User: What is the target, and what is its binding site like?

Model: It is a plasmid stabilization protein from Moraxella. The site is mostly helical, mixing hydrophobic side chains with glutamates.

User: Here is the target: MSDYHIEYSPESQLNLEKIAQYYVDVLGYEQAMNLMERIFVAIDSLSFMPMRCPKVHWHSHIHKLVVPSLPYVAYFTISQNPINRVEILQIMHGSKSDAKLIEHYQGFTAF

And the starting nanobody: QVQLQESGGGLVQPGGSLRLSCAASGTTKDYSIRGWYRQAPGKERELVASIIGEILTLYAESVEGRFTISRDNVKNTLYLQMNSLKPEDTAMYYCRDRFRDSWGQGTQVTVSS

The predicted pose of the binder on its target:
């Protein structure tokens, strides 16, 4: 039973496109789709109790999900007014610095 | 459970076009990965094109620029527009839903002069 509707920001959609293309180039299509499916299954899990995921230290309303067994982190917000909603803001490789995320989301008001 | 039914195959001359349809019955999720595969006689089934919800489309190198995958969420139908068809495109074409691990029965495409 799902409590939250999941939406993907334009930025997160572009992130996913780049990730998919990278895996197609390196591993071929079938293996790339296996990995993309794992990413989507992990993000879909946020429809259930998304507040279980910790907040980032640099923003009061942004949470993160580390994708199991893959080096990706999904950043998202949770809102409950007027509906229960999770918005995926970015999906980034875990080795990347937070500096650009911090700069981009300065002053961002969670919903 | 998802039930998949392909249609739109047929005989066409080289350079021609066909549009394949895959009607789905049952519940599908927005993020499901659905795609088209093909199998020529004596060959292994190979990927042609895939679509992830409304986010991403990917194509086999051999069909990129000629084929276009799309989805109509109202009709719950997946499409494959095939242009500039070549004899090498001759195969049985199958629709797949990867999340449910479901396949259709196939529709034959024959490209012959």
């Amino acid at each position: 039973m799902s409590d939250y509707h999941i939406e993907y920001s334009p930025e997160s959609q572009l992130n996913l496109e780049k990730i998919a293309q990278y895996y197609v180039d390196v591993l071929g299509y079938e293996q790339a789709m296996n990995l993309m499916e794992r990413i989507f299954v992990a993000i879909d899990s946020l429809s259930f109790m998304p507040m279980r995921c910790p907040k980032v230290h640099w923003h009061s309303h942004i949470h993160k999900l580390v994708v199991p067994s893959l080096p990706y982190v999904a950043y998202f917000t949770i809102s409950q007014n007027p509906i229960n909603r999770v918005e995926i803001l970015q999906i980034m490789h875990g080795s990347k610095s937070d500096a650009k995320l911090i700069e981009h989301y300065q002053g961002f008001t969670a919903f | 459970q998802v039930q998949l039914q392909e249609s739109g195959g047929g005989l066409v001359q080289p350079g021609g076009s066909l549009r394949l349809s895959c009607a789905a019955s049952g519940t599908t999720k927005d993020y499901s990965i659905r795609g088209w595969y093909r199998q020529a006689p004596g060959k292994e089934r190979e990927l042609v094109a895939s679509i992830i919800g409304e986010i991403l489309t990917l194509y086999a190198e051999s069909v990129e620029g000629r084929f276009t995958i799309s989805r109509d969420n109202v009709k719950n139908t997946l499409y494959l527009q095939m242009n500039s068809l070549k004899p090498e495109d001759t195969a049985m074409y199958y629709c797949r839903d990867r999340f449910r691990d479901s396949w259709g029965q196939g529709t034959q495409v024959t490209v012959s002069s």

Model: Numbering runs sequentially along each chain, without an antibody scheme. All structures and binding changes here are computed predictions, not measurements.

User: Binder K29, in CDR1, has no stable target contact. Does K to H at position 29 hurt binding?

Model: No, it is predicted to be essentially neutral. Histidine only grazes target D44, probably too lightly to matter, so the starting design stays.

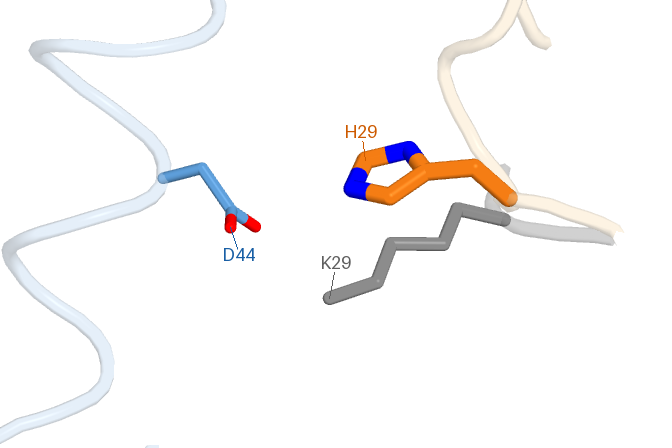
K to H at position 29 near target D44, with the old side chain gray, the new orange and target residues blue. Each close-up shows one of several predicted models, with close polar atoms joined by dashes; the description keeps to bonds found in a majority of the models.

User: Binder I52, in CDR2, rests against target M33 and F40. What happens with I to V at position 52?

Model: Predicted binding increases, making this the best design so far. Valine keeps both contacts, and binder I33 now reaches target F40. The smaller side chain may let the surfaces settle together.

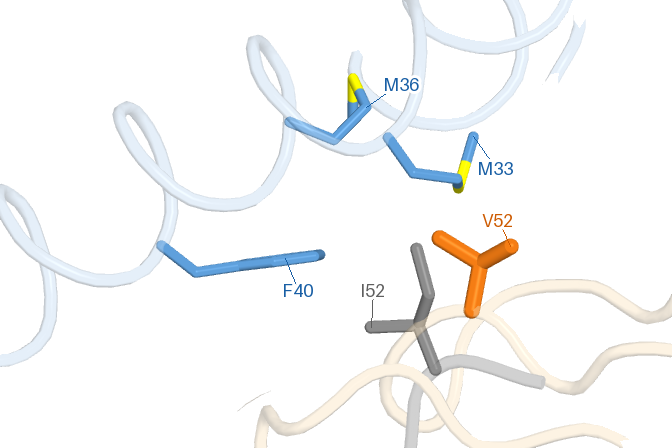
I to V at position 52, with target M33, M36 and F40.

User: Binder I33, in CDR1, touches target M33, E37 and F40. Rate I to M at position 33 for affinity.

Model: Negative, by prediction, so isoleucine stays. Methionine loses target F40, although binder Y31 gains a hydrogen bond to target D44. A flexible chain may fit less snugly than a branched one.

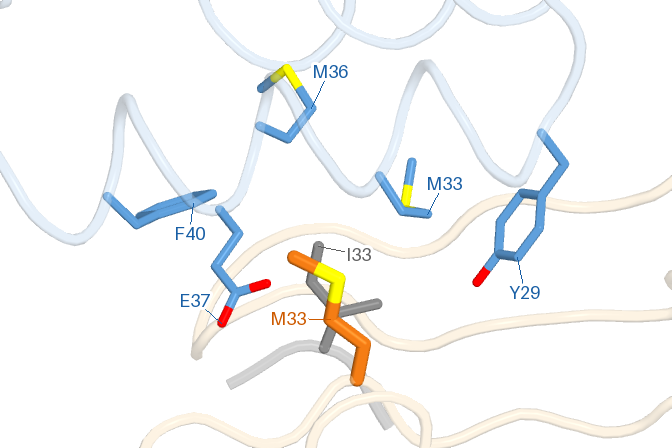
I to M at position 33, with target Y29, M33, M36, E37 and F40.

User: In CDR1, binder D30 has no lasting contact, while Y31 meets target F40, V41 and D44. Does D to R at position 30 with Y to V at position 31 hurt?

Model: No, the pair is predicted to help and carries forward. Valine keeps tyrosine's partners, and arginine forms a salt bridge with target D44. Reversing a negative charge near that acid plausibly helps, but neither mutation is tested alone.

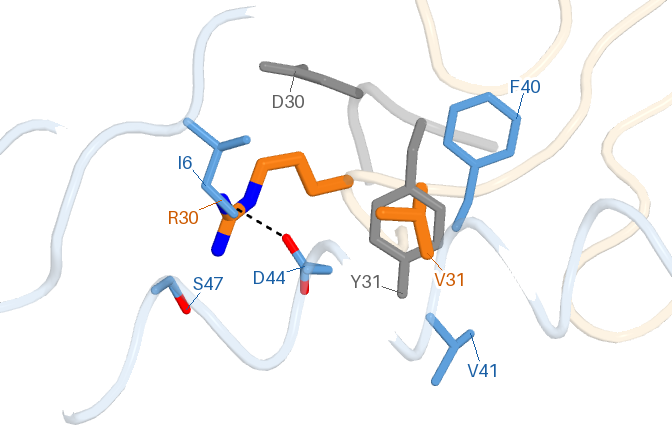
D to R at position 30 and Y to V at position 31, with target F40, V41 and D44.

User: Binder L56, in CDR2, touches target L16 and E17. Binder R98, in CDR3, forms salt bridges with target E30 and E37, lies against M33 and hydrogen-bonds to N34. What happens with L to V at position 56 plus R to K at position 98?

Model: Predicted binding drops sharply, and neither is kept. Valine retains its partners and adds target F40, while lysine holds only target N34. The lost salt bridges are a likely cause, though this trial cannot separate the mutations.

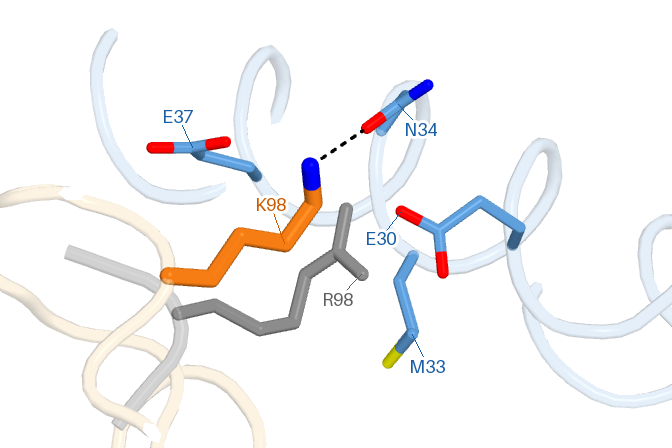
R to K at position 98, with target E30, M33, N34 and E37.

User: Starting from those same arginine contacts, how does R to H at position 98 rate?

Model: Strongly negative in the prediction. Histidine keeps target M33 and N34 but neither salt bridge, probably because it is shorter and mostly uncharged.

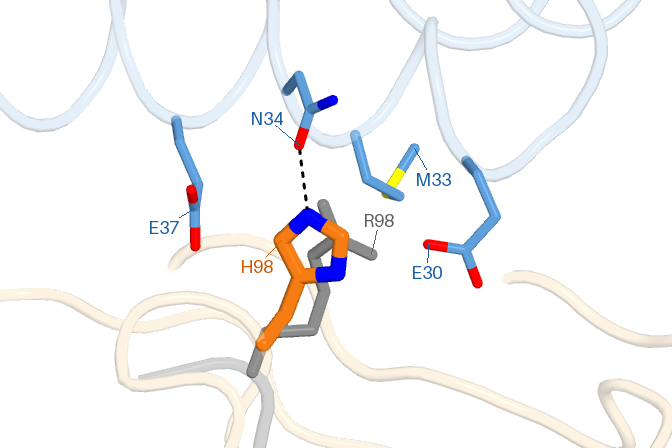
R to H at position 98, with target E30, M33, N34 and E37.

User: Binder I55, in CDR2, sits against target Y8 and F40. Does I to L at position 55 hurt?

Model: Yes, predicted binding suffers badly. Leucine keeps both partners and adds target Q13, so the contacts do not explain the loss.

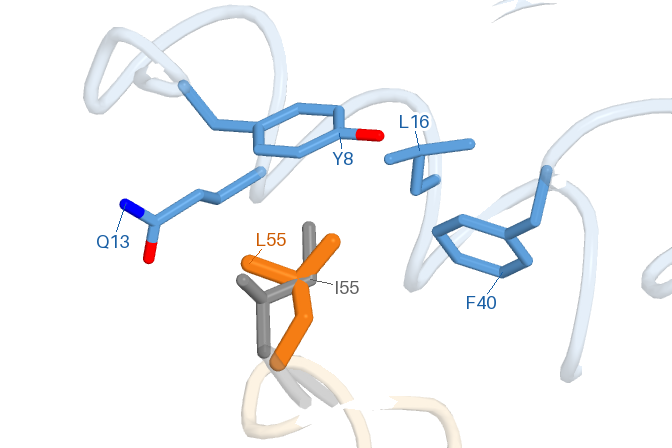
I to L at position 55, with target Y8, Q13, L16 and F40.

User: Next door, binder E54 has no consistent target partner. What does E to P at position 54 do?

Model: Modelled binding increases, and this becomes the best design so far. Proline lies against target Y8 and F40, and binder I55 gains target L16, although binder R98 loses its bridge to target E37. The nonpolar ring probably suits these aromatics and may stiffen the loop.

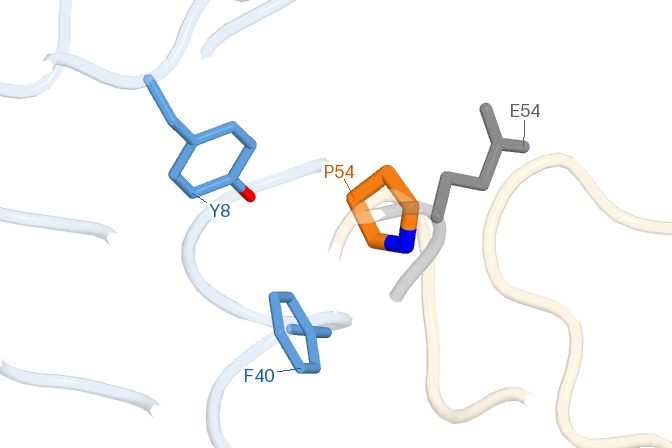
E to P at position 54, with target Y8 and F40.

User: Binder G53, in the same loop, just brushes target F40. Rate G to I at position 53.

Model: Negative, as computed, so glycine stays. Isoleucine finds no stable contact, and binder framework residue Y37 loses its hydrogen bond to target E30. The turn may need glycine's backbone freedom.

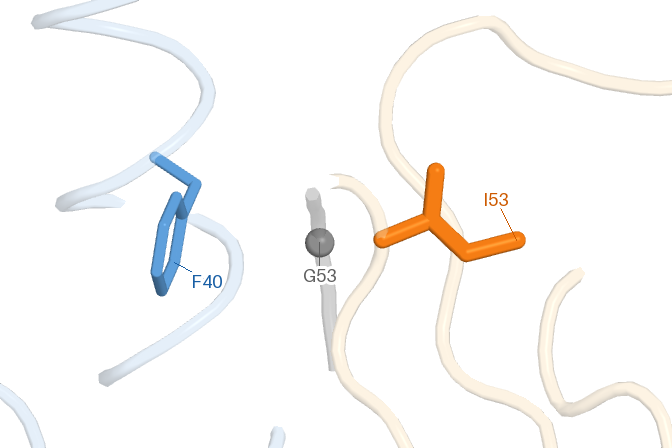
G to I at position 53, with target F40.

User: Binder R98 now holds target E30, by both side chain and backbone, plus M33 and N34. Is R to A at position 98 harmful?

Model: Yes, expected binding suffers greatly. Alanine keeps none of those contacts, presumably lacking both reach and charge, and binder V31 also loses its hold on the target.

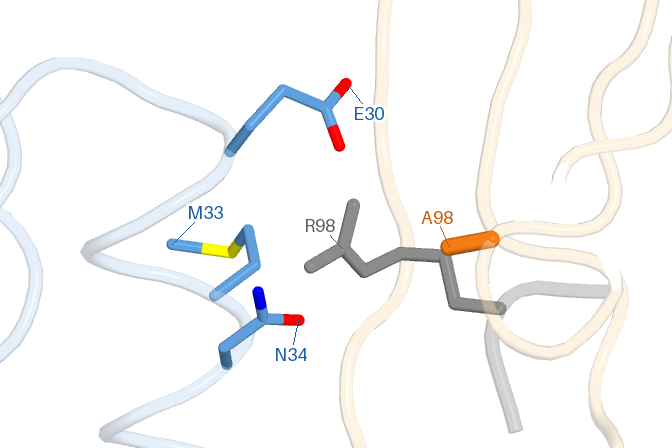
R to A at position 98, with target E30, M33 and N34.

User: Binder V52 contacts target M33 and F40. What follows from V to R at position 52?

Model: Predicted binding falls steeply. The complex cannot be placed reliably, so new contacts are unknown. A long, charged side chain probably suits this hydrophobic patch poorly.

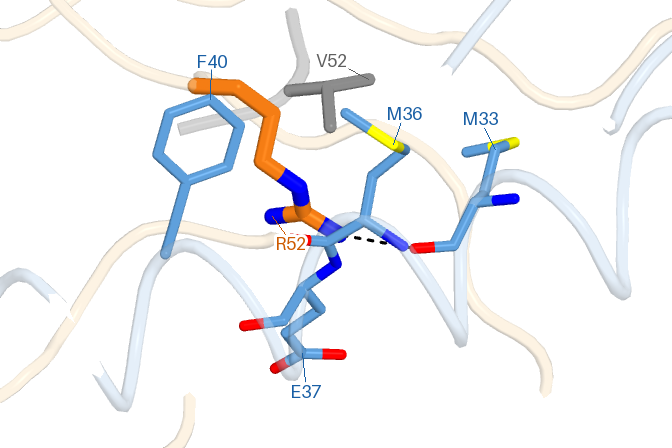
V to R at position 52, with target M33, M36, E37 and F40.

User: Binder R96, in CDR3, forms a salt bridge with target E30. Is R to H at position 96 positive, negative or null?

Model: Negative for predicted affinity. Histidine makes no lasting contact, suggesting that target E30 favors a second long, positive partner.

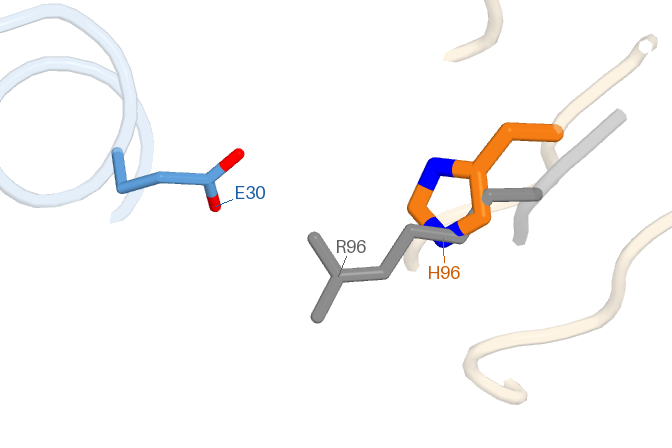
R to H at position 96, with target E30.

User: Binder R98 still engages target E30, M33 and N34. Does R to P at position 98 hurt?

Model: Yes, modelled binding is far weaker. Proline loses all three, and binder R30 loses its bridge to target D44. The missing charge and hydrogen-bond donors probably matter, and proline may also distort CDR3.

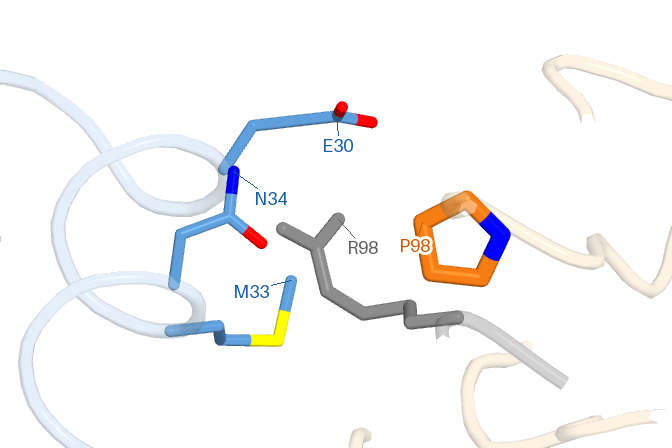
R to P at position 98, with target E30, M33 and N34.

User: Binder V52 remains against target M33 and F40. What happens with V to W at position 52?

Model: Predicted binding decreases, so valine stays. Tryptophan spreads over target A20, V24, Y29, A32, M33 and M36, but binder positions 52 and 55 both lose target F40. Its bulk may displace a better-fitting arrangement.

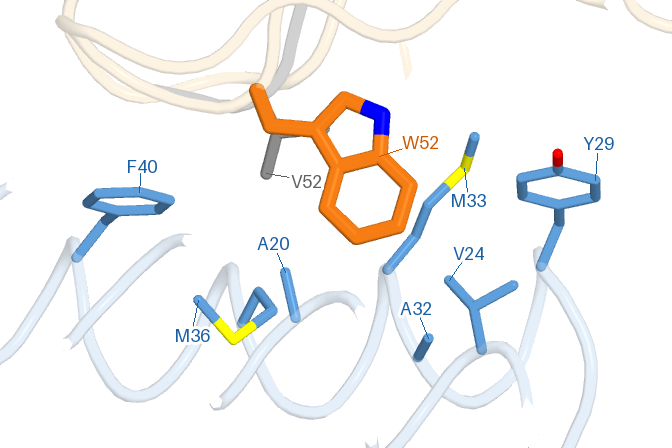
V to W at position 52, with target A20, V24, Y29, A32, M33, M36 and F40.

User: Binder R34, in CDR1, has no persistent target contact. Rate R to N at position 34.

Model: Positive, by prediction, making this the best design so far. Asparagine has no stable contact either. Binder R98 regains its bridge to target E37, while binder R30 loses target D44 and binder V31 loses target F40 and V41. The benefit seems indirect, and the contacts do not settle why.

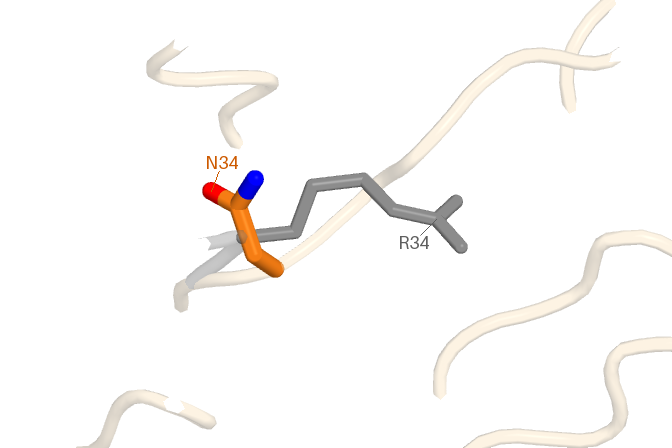
R to N at position 34, with no target residue close enough to draw.

User: Binder I33 now lacks a stable contact, while R98 holds target E30, M33, N34 and E37. Does I to K at position 33 with R to A at position 98 hurt?

Model: Yes, predicted binding suffers, and neither is kept. Lysine touches target M33, hydrogen-bonds to target N34 and bridges to E37, while alanine holds nothing. Lysine may partly replace the arginine, but it does not pick up target E30.

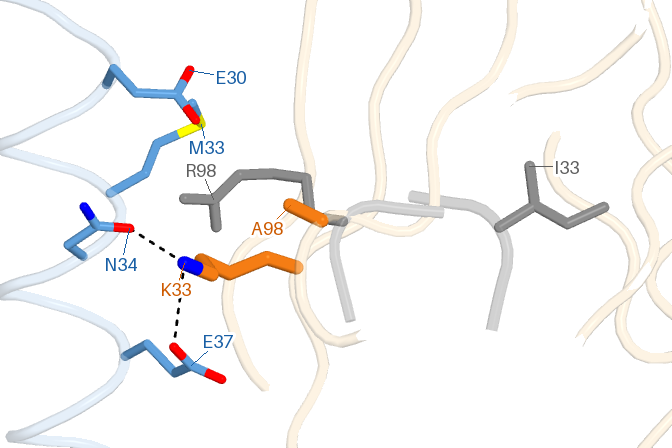
I to K at position 33 and R to A at position 98, with target E30, M33, N34 and E37.

User: Which design is best overall?

Model: The one carrying R30, V31, N34, V52 and P54, predicted to bind far better than the start, with a confidently modelled interface: QVQLQESGGGLVQPGGSLRLSCAASGTTKRVSINGWYRQAPGKERELVASIVGPILTLYAESVEGRFTISRDNVKNTLYLQMNSLKPEDTAMYYCRDRFRDSWGQGTQVTVSS

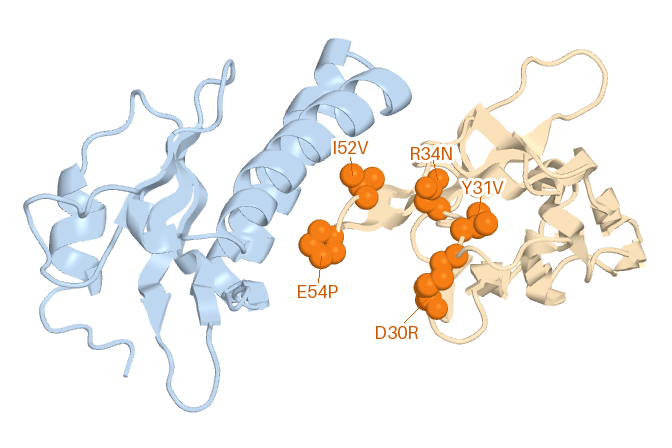
The final complex, target pale blue and binder pale orange, with side chains that differ from the start as orange spheres.

User: What does this target want from a binder?

Model: The predictions favor a closely fitted hydrophobic CDR2: binder V52 against target M33 and F40, P54 and I55 against target Y8 and F40, and L56 and L58 extending the patch. They also favor arginines at binder positions 96 and 98, pairing with target E30 beside a hydrogen bond from binder Y37. R98 additionally reaches target M33, N34 and E37, and every variant lacking it fares worse.

They disfavor bulk or positive charge at binder position 52, isoleucine at 53, leucine at 55, methionine at 33 and histidine at 96. Extra contacts alone do not ensure better predicted binding.